A helix with exposed methionine, valine and leucine side chains poses a chemical problem: a binder must cover that greasy surface while accommodating the charged and polar groups around it. Here the helix and its neighboring strands and loops belong to proliferation marker protein Ki-67-like isoform X1 from Daktulosphaira vitifoliae.

The target sequence, possibly a single domain: MSLKRSNSYSDITGNATLQCLASGINYPIGETEFVIGRSLACSLVIEDKSISRRHCFINKSNGQYLISHNGTGNETYVNCVQIPNNQNDYQVLNHGDVISFADGSGSYKYLYRFVLQTNTDEIMKHMVKNMNLVKVNLMLTILNNQRKSL

The starting design, a 67-residue minibinder: LNKGEPVYMTKKQIKRLRGLIEIAKLNLKALKELAPYADPKKAKKFIRQNKEILKDFIELLARAKEV

In silico complex, binder last:
């Protein structure tokens, strides 16, 4: 039932980004600790009082990206499931995982997709391929309308 | 579809097209941010291709007539 985790072997060669679903902005995740929080010193800044100054962390270890919570703040979710609320516990991030935070709004504002890439060229290729597919699908619906009006 | 002629679309299809334009703009922004981490030649090609798709959507919207 579940989709295959296509990036389970990305630990050797991959670069990763967080893609904000609301704005489309991508935040590259490098080799050092990536901090999400309210503080302006964070790698990704969320200016909301429900978010701790240093709210959660993404670290690269043995080629995997691990997310952890600060242990005291409001919840952090991956695919709508709360991650461990313990600073020493980590959860592996997989390609396509969506990180979100407990602010209660339900909007796109605090939703970030983890994009794990073994090859940035392939991610960019996939983005363009999807847009082409969407274009073809739209054109087919337009043509079907014209056939029905005859 | 004939070049230059009006394209007859339902209200729902026009709303979808406007949404796709927004997604294509978001994609273009994302592609440019990814480009420094990719093969320069391929990144340039992908950005061009997305720009072409965005242009096609905008031109289609300009030709759209609601049925």
């Amino acid at each position: 039932m579940s989709l295959k985790r296509s990036n389970s072997y990305s630990d050797i060669t991959g670069n990763a980004t967080l893609q904000c679903l609301a704005s489309g902005i991508n935040y590259p995740i490098g080799e050092t600790e990536f901090v999400i929080g309210r503080s302006l010193a964070c790698s990704l800044v969320i200016e909301d009082k429900s978010i701790s100054r240093r709210h959660c962390f993404i670290n690269k270890s043995n080629g995997q990206y691990l997310i952890s919570h600060n242990g005291t703040g409001n919840e952090t979710y991956v695919n709508c499931v709360q991650i461990p609320n313990n600073q020493n516990d980590y959860q592996v991030l997989n390609h396509g995982d969506v990180i979100s935070f407990a602010d209660g709004s339900g909007s796109y504002k605090y939703l970030y997709r983890f994009v794990l890439q073994t090859n940035t060229d392939e991610i960019m290729k996939h983005m363009v391929k999807n847009m082409n597919l969407v274009k073809v699908n739209l054109m087919l619906t337009i043509l079907n309308n014209q056939r029905k009006s005859l | 579809l004939n070049k230059g002629e009006p394209v007859y679309m339902t209200k729902k299809q026009i709303k979808r097209l406007r949404g796709l334009i927004e997604i294509a703009k978001l994609n273009l922004k994302a592609l440019k941010e990814l480009a420094p981490y990719a093969d320069p030649k391929k990144a340039k090609k992908f950005i061009r291709q997305n720009k072409e798709i965005l242009k096609d959507f905008i031109e289609l919207l300009a030709r759209a007539k609601e049925v």

All structures and binding outcomes here are predictions, untested by experiment. Each candidate mutates the working design, the best binder so far. Mutations are always in the binder, and the residues they touch are the target's.

Problem 1. Binder Y37, ending helix 1, lies against target P28 and T120. F46, in helix 2, covers target D121, M124, K125 and V128. What do Y37D and F46R do?

Solution. Predicted binding is improved, and both mutations are kept. D37 only grazes T120, while R46 retains M124, K125 and V128. Arginine may suit this partly charged patch by combining a hydrocarbon stem with a polar tip, but the contacts, which dwindle overall, do not explain the gain.

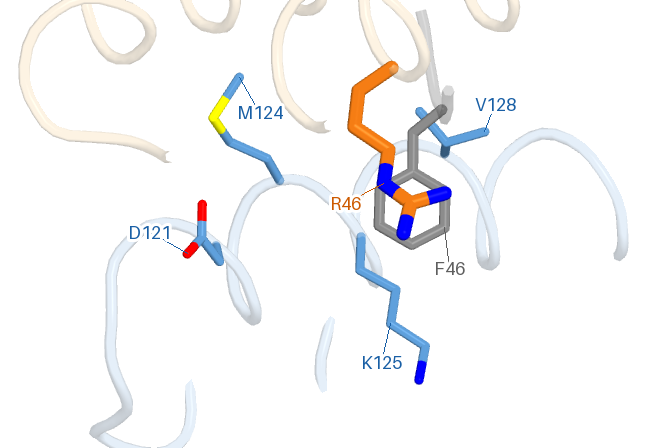
F46R beside target D121, M124, K125 and V128, with the old side chain gray, the new one orange and target residues blue. Throughout, dashed lines are the polar contacts of just the one model drawn; the text counts only contacts that most of the models share.

Problem 2. In helix 1, K15 rests on target Y108. In helix 2, N50 just reaches target V128 and M131. How do K15R and N50Q fare?

Solution. The calculation favors the pair, which joins the working design. R15 touches target G106 as well as Y108, and Q50 adds a faint contact with target M127. Slightly longer reach may help, though neither mutation can be credited alone.

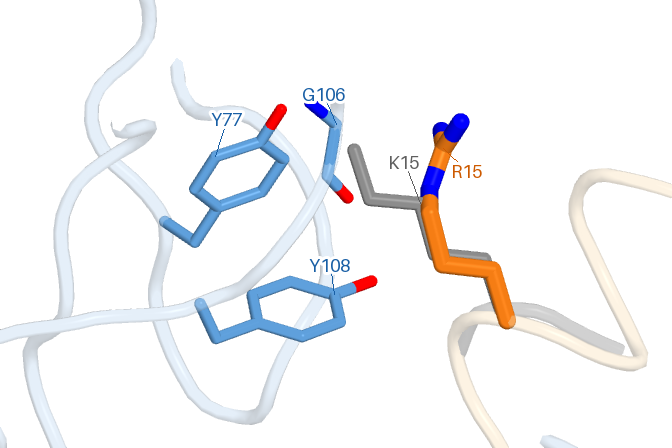
K15R near target Y77, G106 and Y108.

Problem 3. Binder N27, in helix 1, hydrogen-bonds to target R113 and touches M127. In helix 2, Q50 skims the target helix and D56 forms a salt bridge with target K135. What follows from N27Q, Q50L and D56E?

Solution. This candidate is far less likely to bind, by the model, and is dropped. Q27 keeps both partners, L50 settles on target M131, and E56 retains the bridge, although binder L1 loses target M139. These contacts offer little explanation. Perhaps the longer amide fits poorly at position 27.

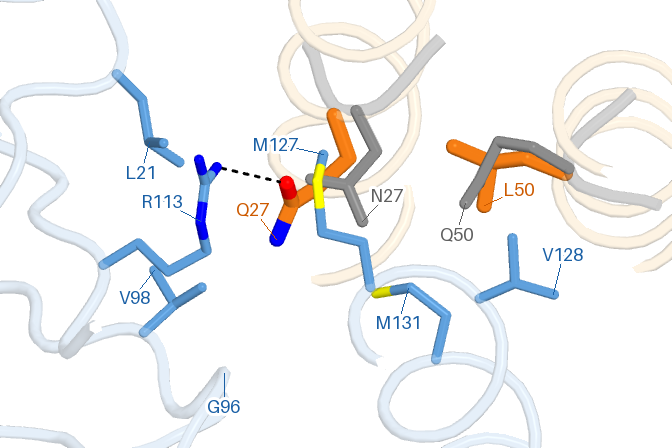
N27Q and Q50L among target R113, M127, V128 and M131.

Problem 4. R16, in helix 1, hydrogen-bonds to target N137 and the N79 backbone, and touches C80, V81 and L138. Binder E22 has no steady partner, and D56 pairs with target K135. What happens with R16Q, E22K and D56E?

Solution. Together they are predicted to be helpful, and all are carried forward. Q16 keeps only C80, but K22 hydrogen-bonds to the target Y108 backbone and lies along L111. E56 adds packing to its salt bridge, and binder L20 gains target M131. The new attachments plausibly outweigh those surrendered at position 16.

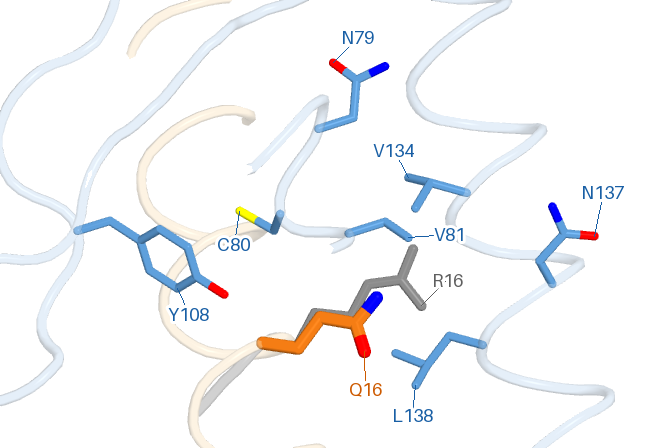
R16Q with target N79, C80, V81, N137 and L138.

Problem 5. L20, in helix 1, sits among target C80, M131 and V134, while N27 hydrogen-bonds to target R113. How does the model respond to L20F and N27D?

Solution. Predicted binding is sharply reduced, so the working design stands. F20 exchanges M131 for target L138, and D27 makes a salt bridge with R113. The ring may fit badly, or a charge beside target M127 may cost more in lost hydration than the bridge repays.

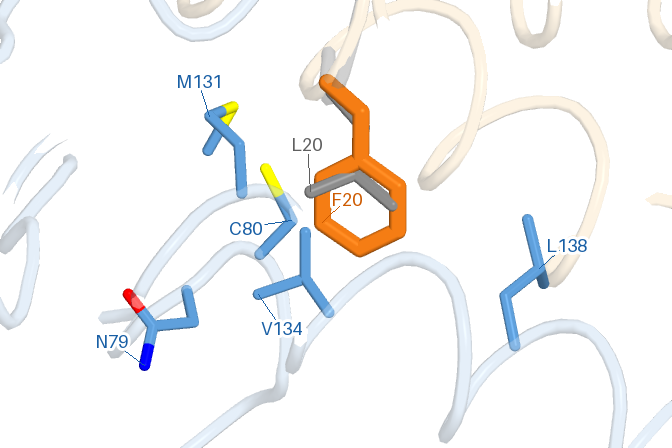
L20F amid target C80, M131, V134 and L138.

Problem 6. Binder R15 now touches target G106. L34, late in helix 1, covers target T120 and M124, and A43, in helix 2, brushes M124. What is the effect of R15S, L34V and A43M?

Solution. The set is disfavored by the calculation and left behind. S15 hydrogen-bonds to target Y108, V34 keeps its partners, and M43 presses on M124, but binder D39 loses its backbone hydrogen bond to target D121. Repacking around M124 may displace the loop between the binder's helices.

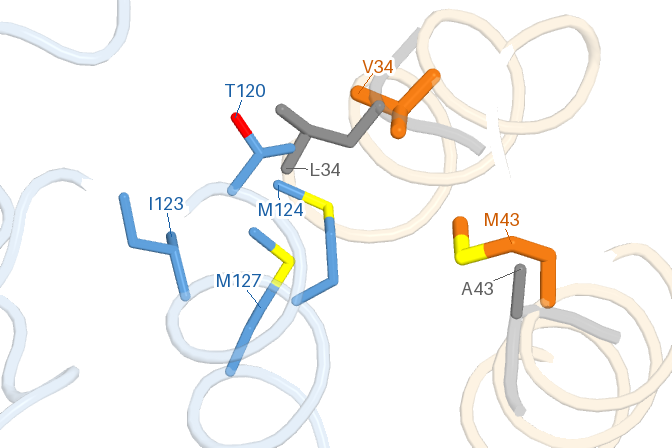
L34V and A43M near target T120, I123, M124 and M127.

Problem 7. A24, in helix 1, grazes target M131. Binder R46 spans target M124, K125 and V128, and E56 pairs with target K135. What comes of A24S, R46Y and E56D?

Solution. Predicted binding is essentially unchanged, and nothing is adopted. S24 still grazes M131, Y46 holds M124 and K125, and D56 preserves the salt bridge. These positions seem to tolerate substitutes that do similar jobs.

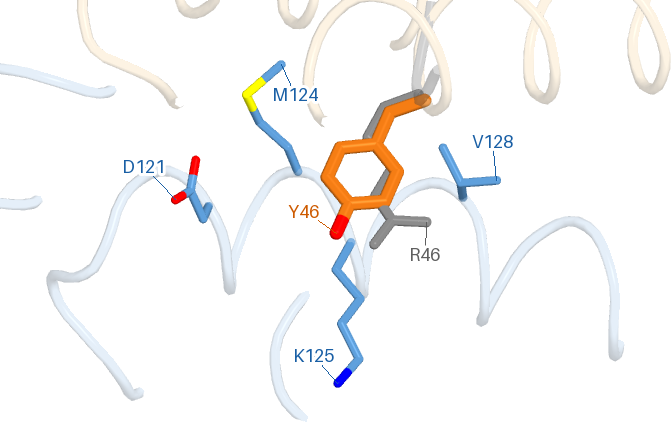
R46Y alongside target D121, M124, K125 and V128.

Problem 8. Binder N27 links target R113 and M127, while L60, in helix 2, lies on target M139 and I142. Where do N27Q and L60F lead?

Solution. They are predicted to be very harmful and are discarded. Q27 hydrogen-bonds to the M127 backbone instead of R113, F60 loses I142, and binder L20 loses target M131. Either larger side chain could be shifting the fit.

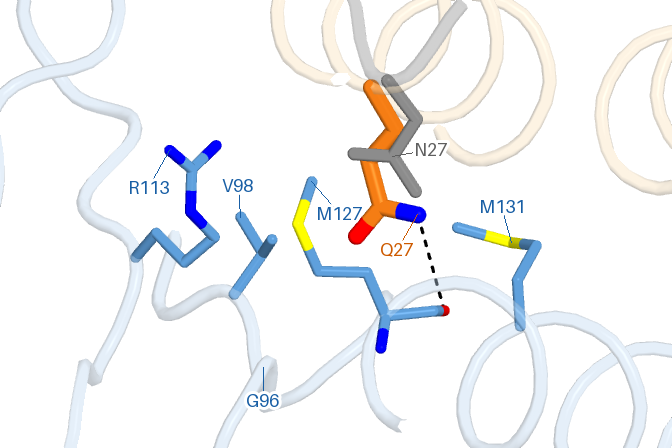
N27Q with target V98, R113, M127 and M131.

Problem 9. The binder's N-terminal L1 touches target I142 and L143, Q16 touches target C80, and L34 covers target T120 and M124. How do L1Y, Q16M and L34G compare?

Solution. The calculation strongly disfavors them, and none is kept. M16 adds target L138, but Y1 has no steady contact and G34 scarcely reaches M124. Losing both leucines probably uncovers hydrophobic surface, and glycine may also loosen helix 1.

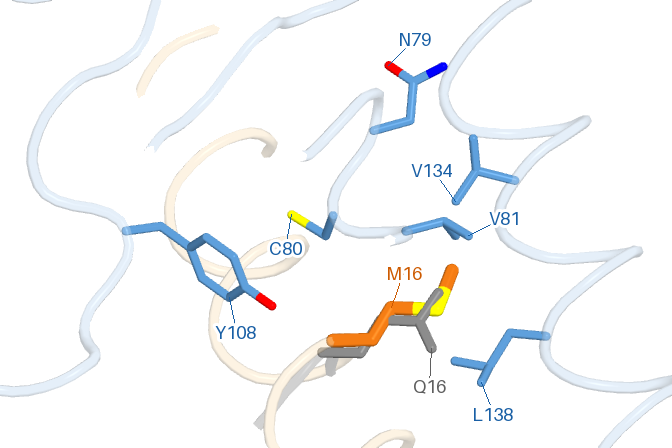
Q16M beside target C80, V81 and L138.

Problem 10. G19, in helix 1, lightly meets target C80 and Y108. Binder L1 rests on target I142 and L143, and loop residue D39 makes a backbone hydrogen bond to target D121. What results from L1T, G19Y and D39N?

Solution. Binding becomes much less likely, by the model, and the candidate is set aside. Y19 lies against target C80, Y108 and L111 and hydrogen-bonds to S100. N39 keeps the backbone bond, while T1 disengages. Binder L20 and I23 lose target M131 and L111, respectively, suggesting that tyrosine gains its contacts at its neighbors' expense.

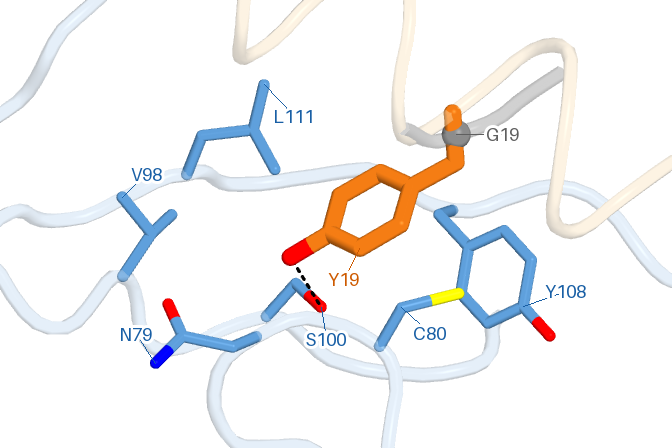
G19Y among target C80, S100, Y108 and L111.

Problem 11. L31, in helix 1, nestles against target M124 and M127, and R15 meets target G106. What do R15L and L31R change?

Solution. Predicted binding is greatly reduced, so neither stays. L15 still meets G106, but R31 loses M127 and binder D39 loses its bond to target D121. A charged group between methionines is a likely liability, although its effect is not isolated.

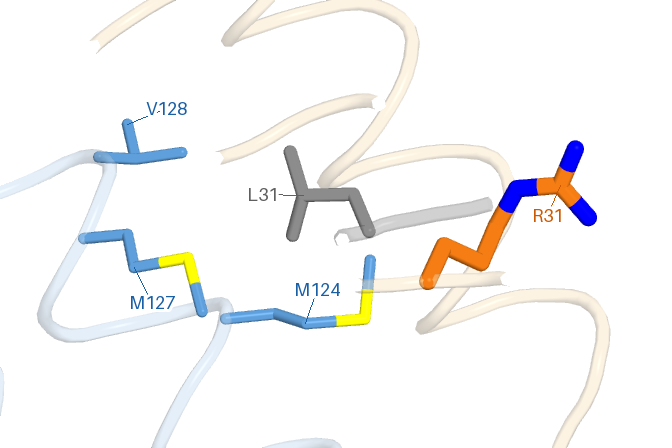
L31R facing target M124, M127 and V128.

Problem 12. L26, in helix 1, touches target loop residue L21, while R15 touches target G106. How are R15N and L26F judged?

Solution. The pair is predicted to be harmless, without displacing the working design. N15 only brushes target Y108, and F26 spreads across target L21, A22 and L111. Both positions may be permissive, or a gain at one may offset a loss at the other.

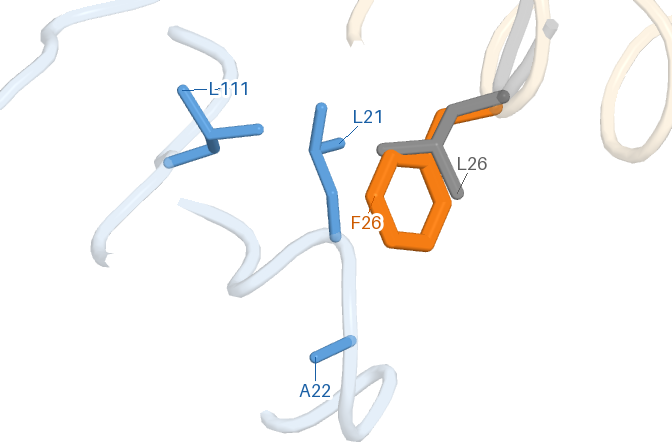
L26F next to target L21, A22 and L111.

Problem 13. With R15 against target G106 and N27 hydrogen-bonded to target R113, what should be expected of R15A and N27I?

Solution. They are heavily disfavored by the calculation and are not retained. A15 makes no lasting contact. I27 touches target M127 and M131, but its side chain cannot hydrogen-bond. Every replacement tried for N27 belongs to a much poorer candidate, even when R113 stays engaged, so asparagine's size and neutral polarity may both matter.

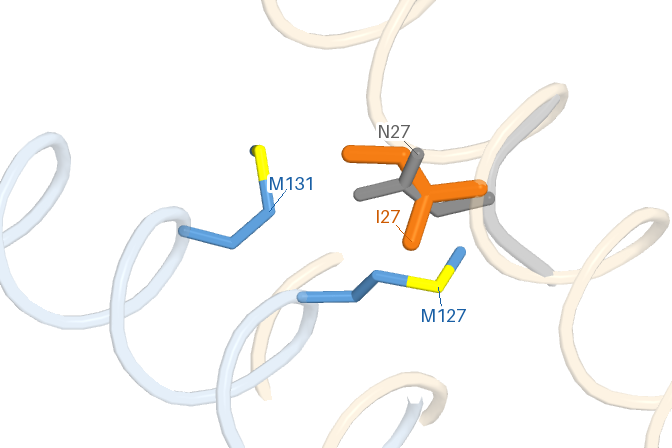
N27I near target M127 and M131, with the old binder laid onto the new pose.

Problem 14. Binder K22 engages target Y108 and L111. In helix 2, K44 has no steady partner and F57 covers target M131 and K135. What is the outcome of K22F, K44E and F57A?

Solution. The model makes this candidate far less likely to bind, and it is dropped. F22 touches both partners but loses the hydrogen bond to the Y108 backbone, while E44 and A57 make no steady contact. The missing bond and the space vacated by F57 are both plausible causes.

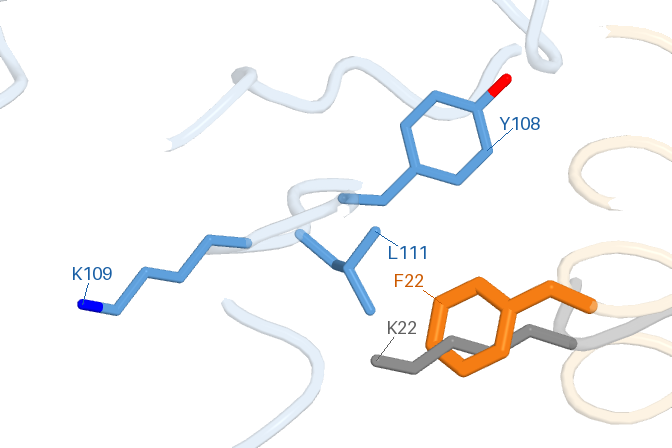
K22F with target Y108, K109 and L111.

Problem 15. Binder L20 contacts target C80, M131 and V134, and R15 contacts target G106. How do R15L and L20I turn out?

Solution. A large reduction in predicted binding rules them out. L15 skims target G106 and Y108, and I20 loses M131, as F20 does. Isoleucine branches closer to the backbone than leucine, so shape may matter beyond hydrophobicity, though R15L could contribute.

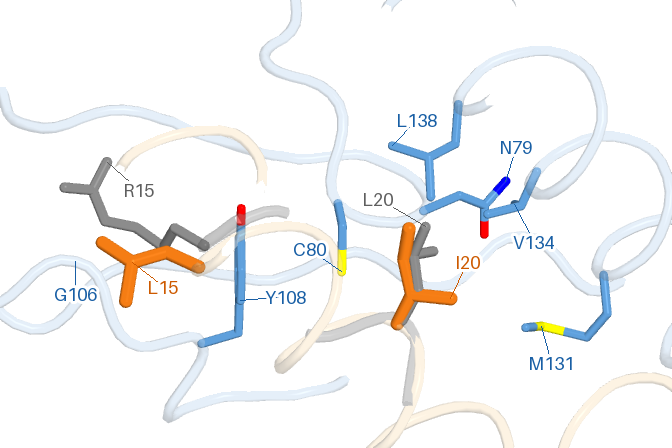
L20I and R15L near target C80, G106, Y108, M131 and V134.

Problem 16. A24, midway along helix 1, just reaches target M131, and R15 lies by target G106. What happens with R15V and A24P?

Solution. The combination is predicted to be highly harmful and is rejected. V15 makes only faint contacts. P24 rests on M131, but binder L20 and F57 both lose that methionine. Proline lacks the backbone NH that a helix uses and may distort it, and valine is also a poor helix former.

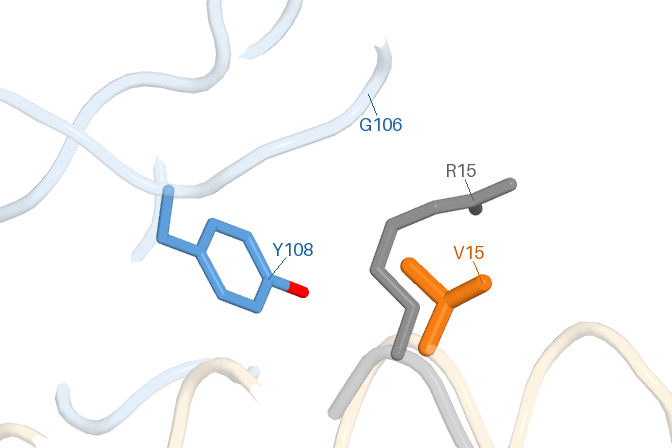
R15V beside target G106 and Y108.

Problem 17. Binder Q16 touches target C80, L20 touches target C80, M131 and V134, and L60 touches target M139 and I142. What do Q16E, L20F and L60F bring?

Solution. Predicted binding is much reduced, leaving the working design in place. E16 only grazes target C80 and Y108. Both rings reach target L138, but F20 again loses M131, and binder M9 loses target I142. The extra bulk may disturb a fit that the leucines allow.

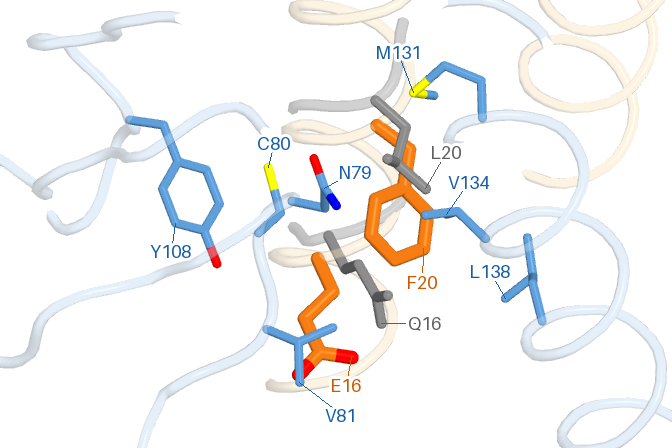
L20F and Q16E among target C80, Y108, M131, V134 and L138.

The best design overall is candidate 4, which carries K15R, R16Q, E22K, Y37D, F46R, N50Q and D56E. By the model, it is far more likely to bind than the start, and its interface is predicted with confidence.

Its sequence: LNKGEPVYMTKKQIRQLRGLIKIAKLNLKALKELAPDADPKKAKKRIRQQKEILKEFIELLARAKEV

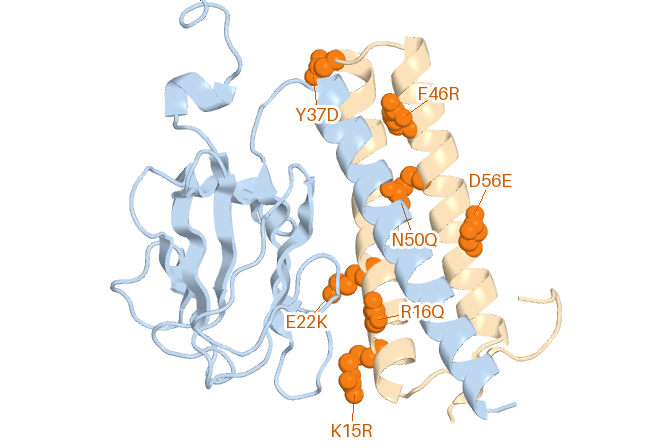
The final complex, with the target pale blue, the binder pale orange and side chains that differ from the start as orange spheres.

For this target, the predictions favor a closely fitted hydrophobic face along the exposed helix. Binder L31 and L34 cover the region around target M124. Binder L20, I23, I53 and F57 surround target M131, L17 meets target L138, and binder L1, V7, M9 and L60 gather at target I142. Leucine appears especially suitable at position 20, where the alternatives tried give up M131.

Around that face, the favored design places asparagine at 27 for target R113, lysine at 22 for the target Y108 backbone, and an acid of either length at 56 for target K135. Position 46 accepts a large side chain with a polar tip, and the backbone at 39 holds target D121.

Because mutations come in groups, individual blame remains an inference. The predictions nevertheless argue against replacing binder L20 or N27, adding bulk at 19 or 60, putting charge at 31, stripping hydrophobic side chains from 1, 34 or 57, and introducing proline into helix 1. New contacts seldom appear to compensate for disturbing the packing around the target's methionines.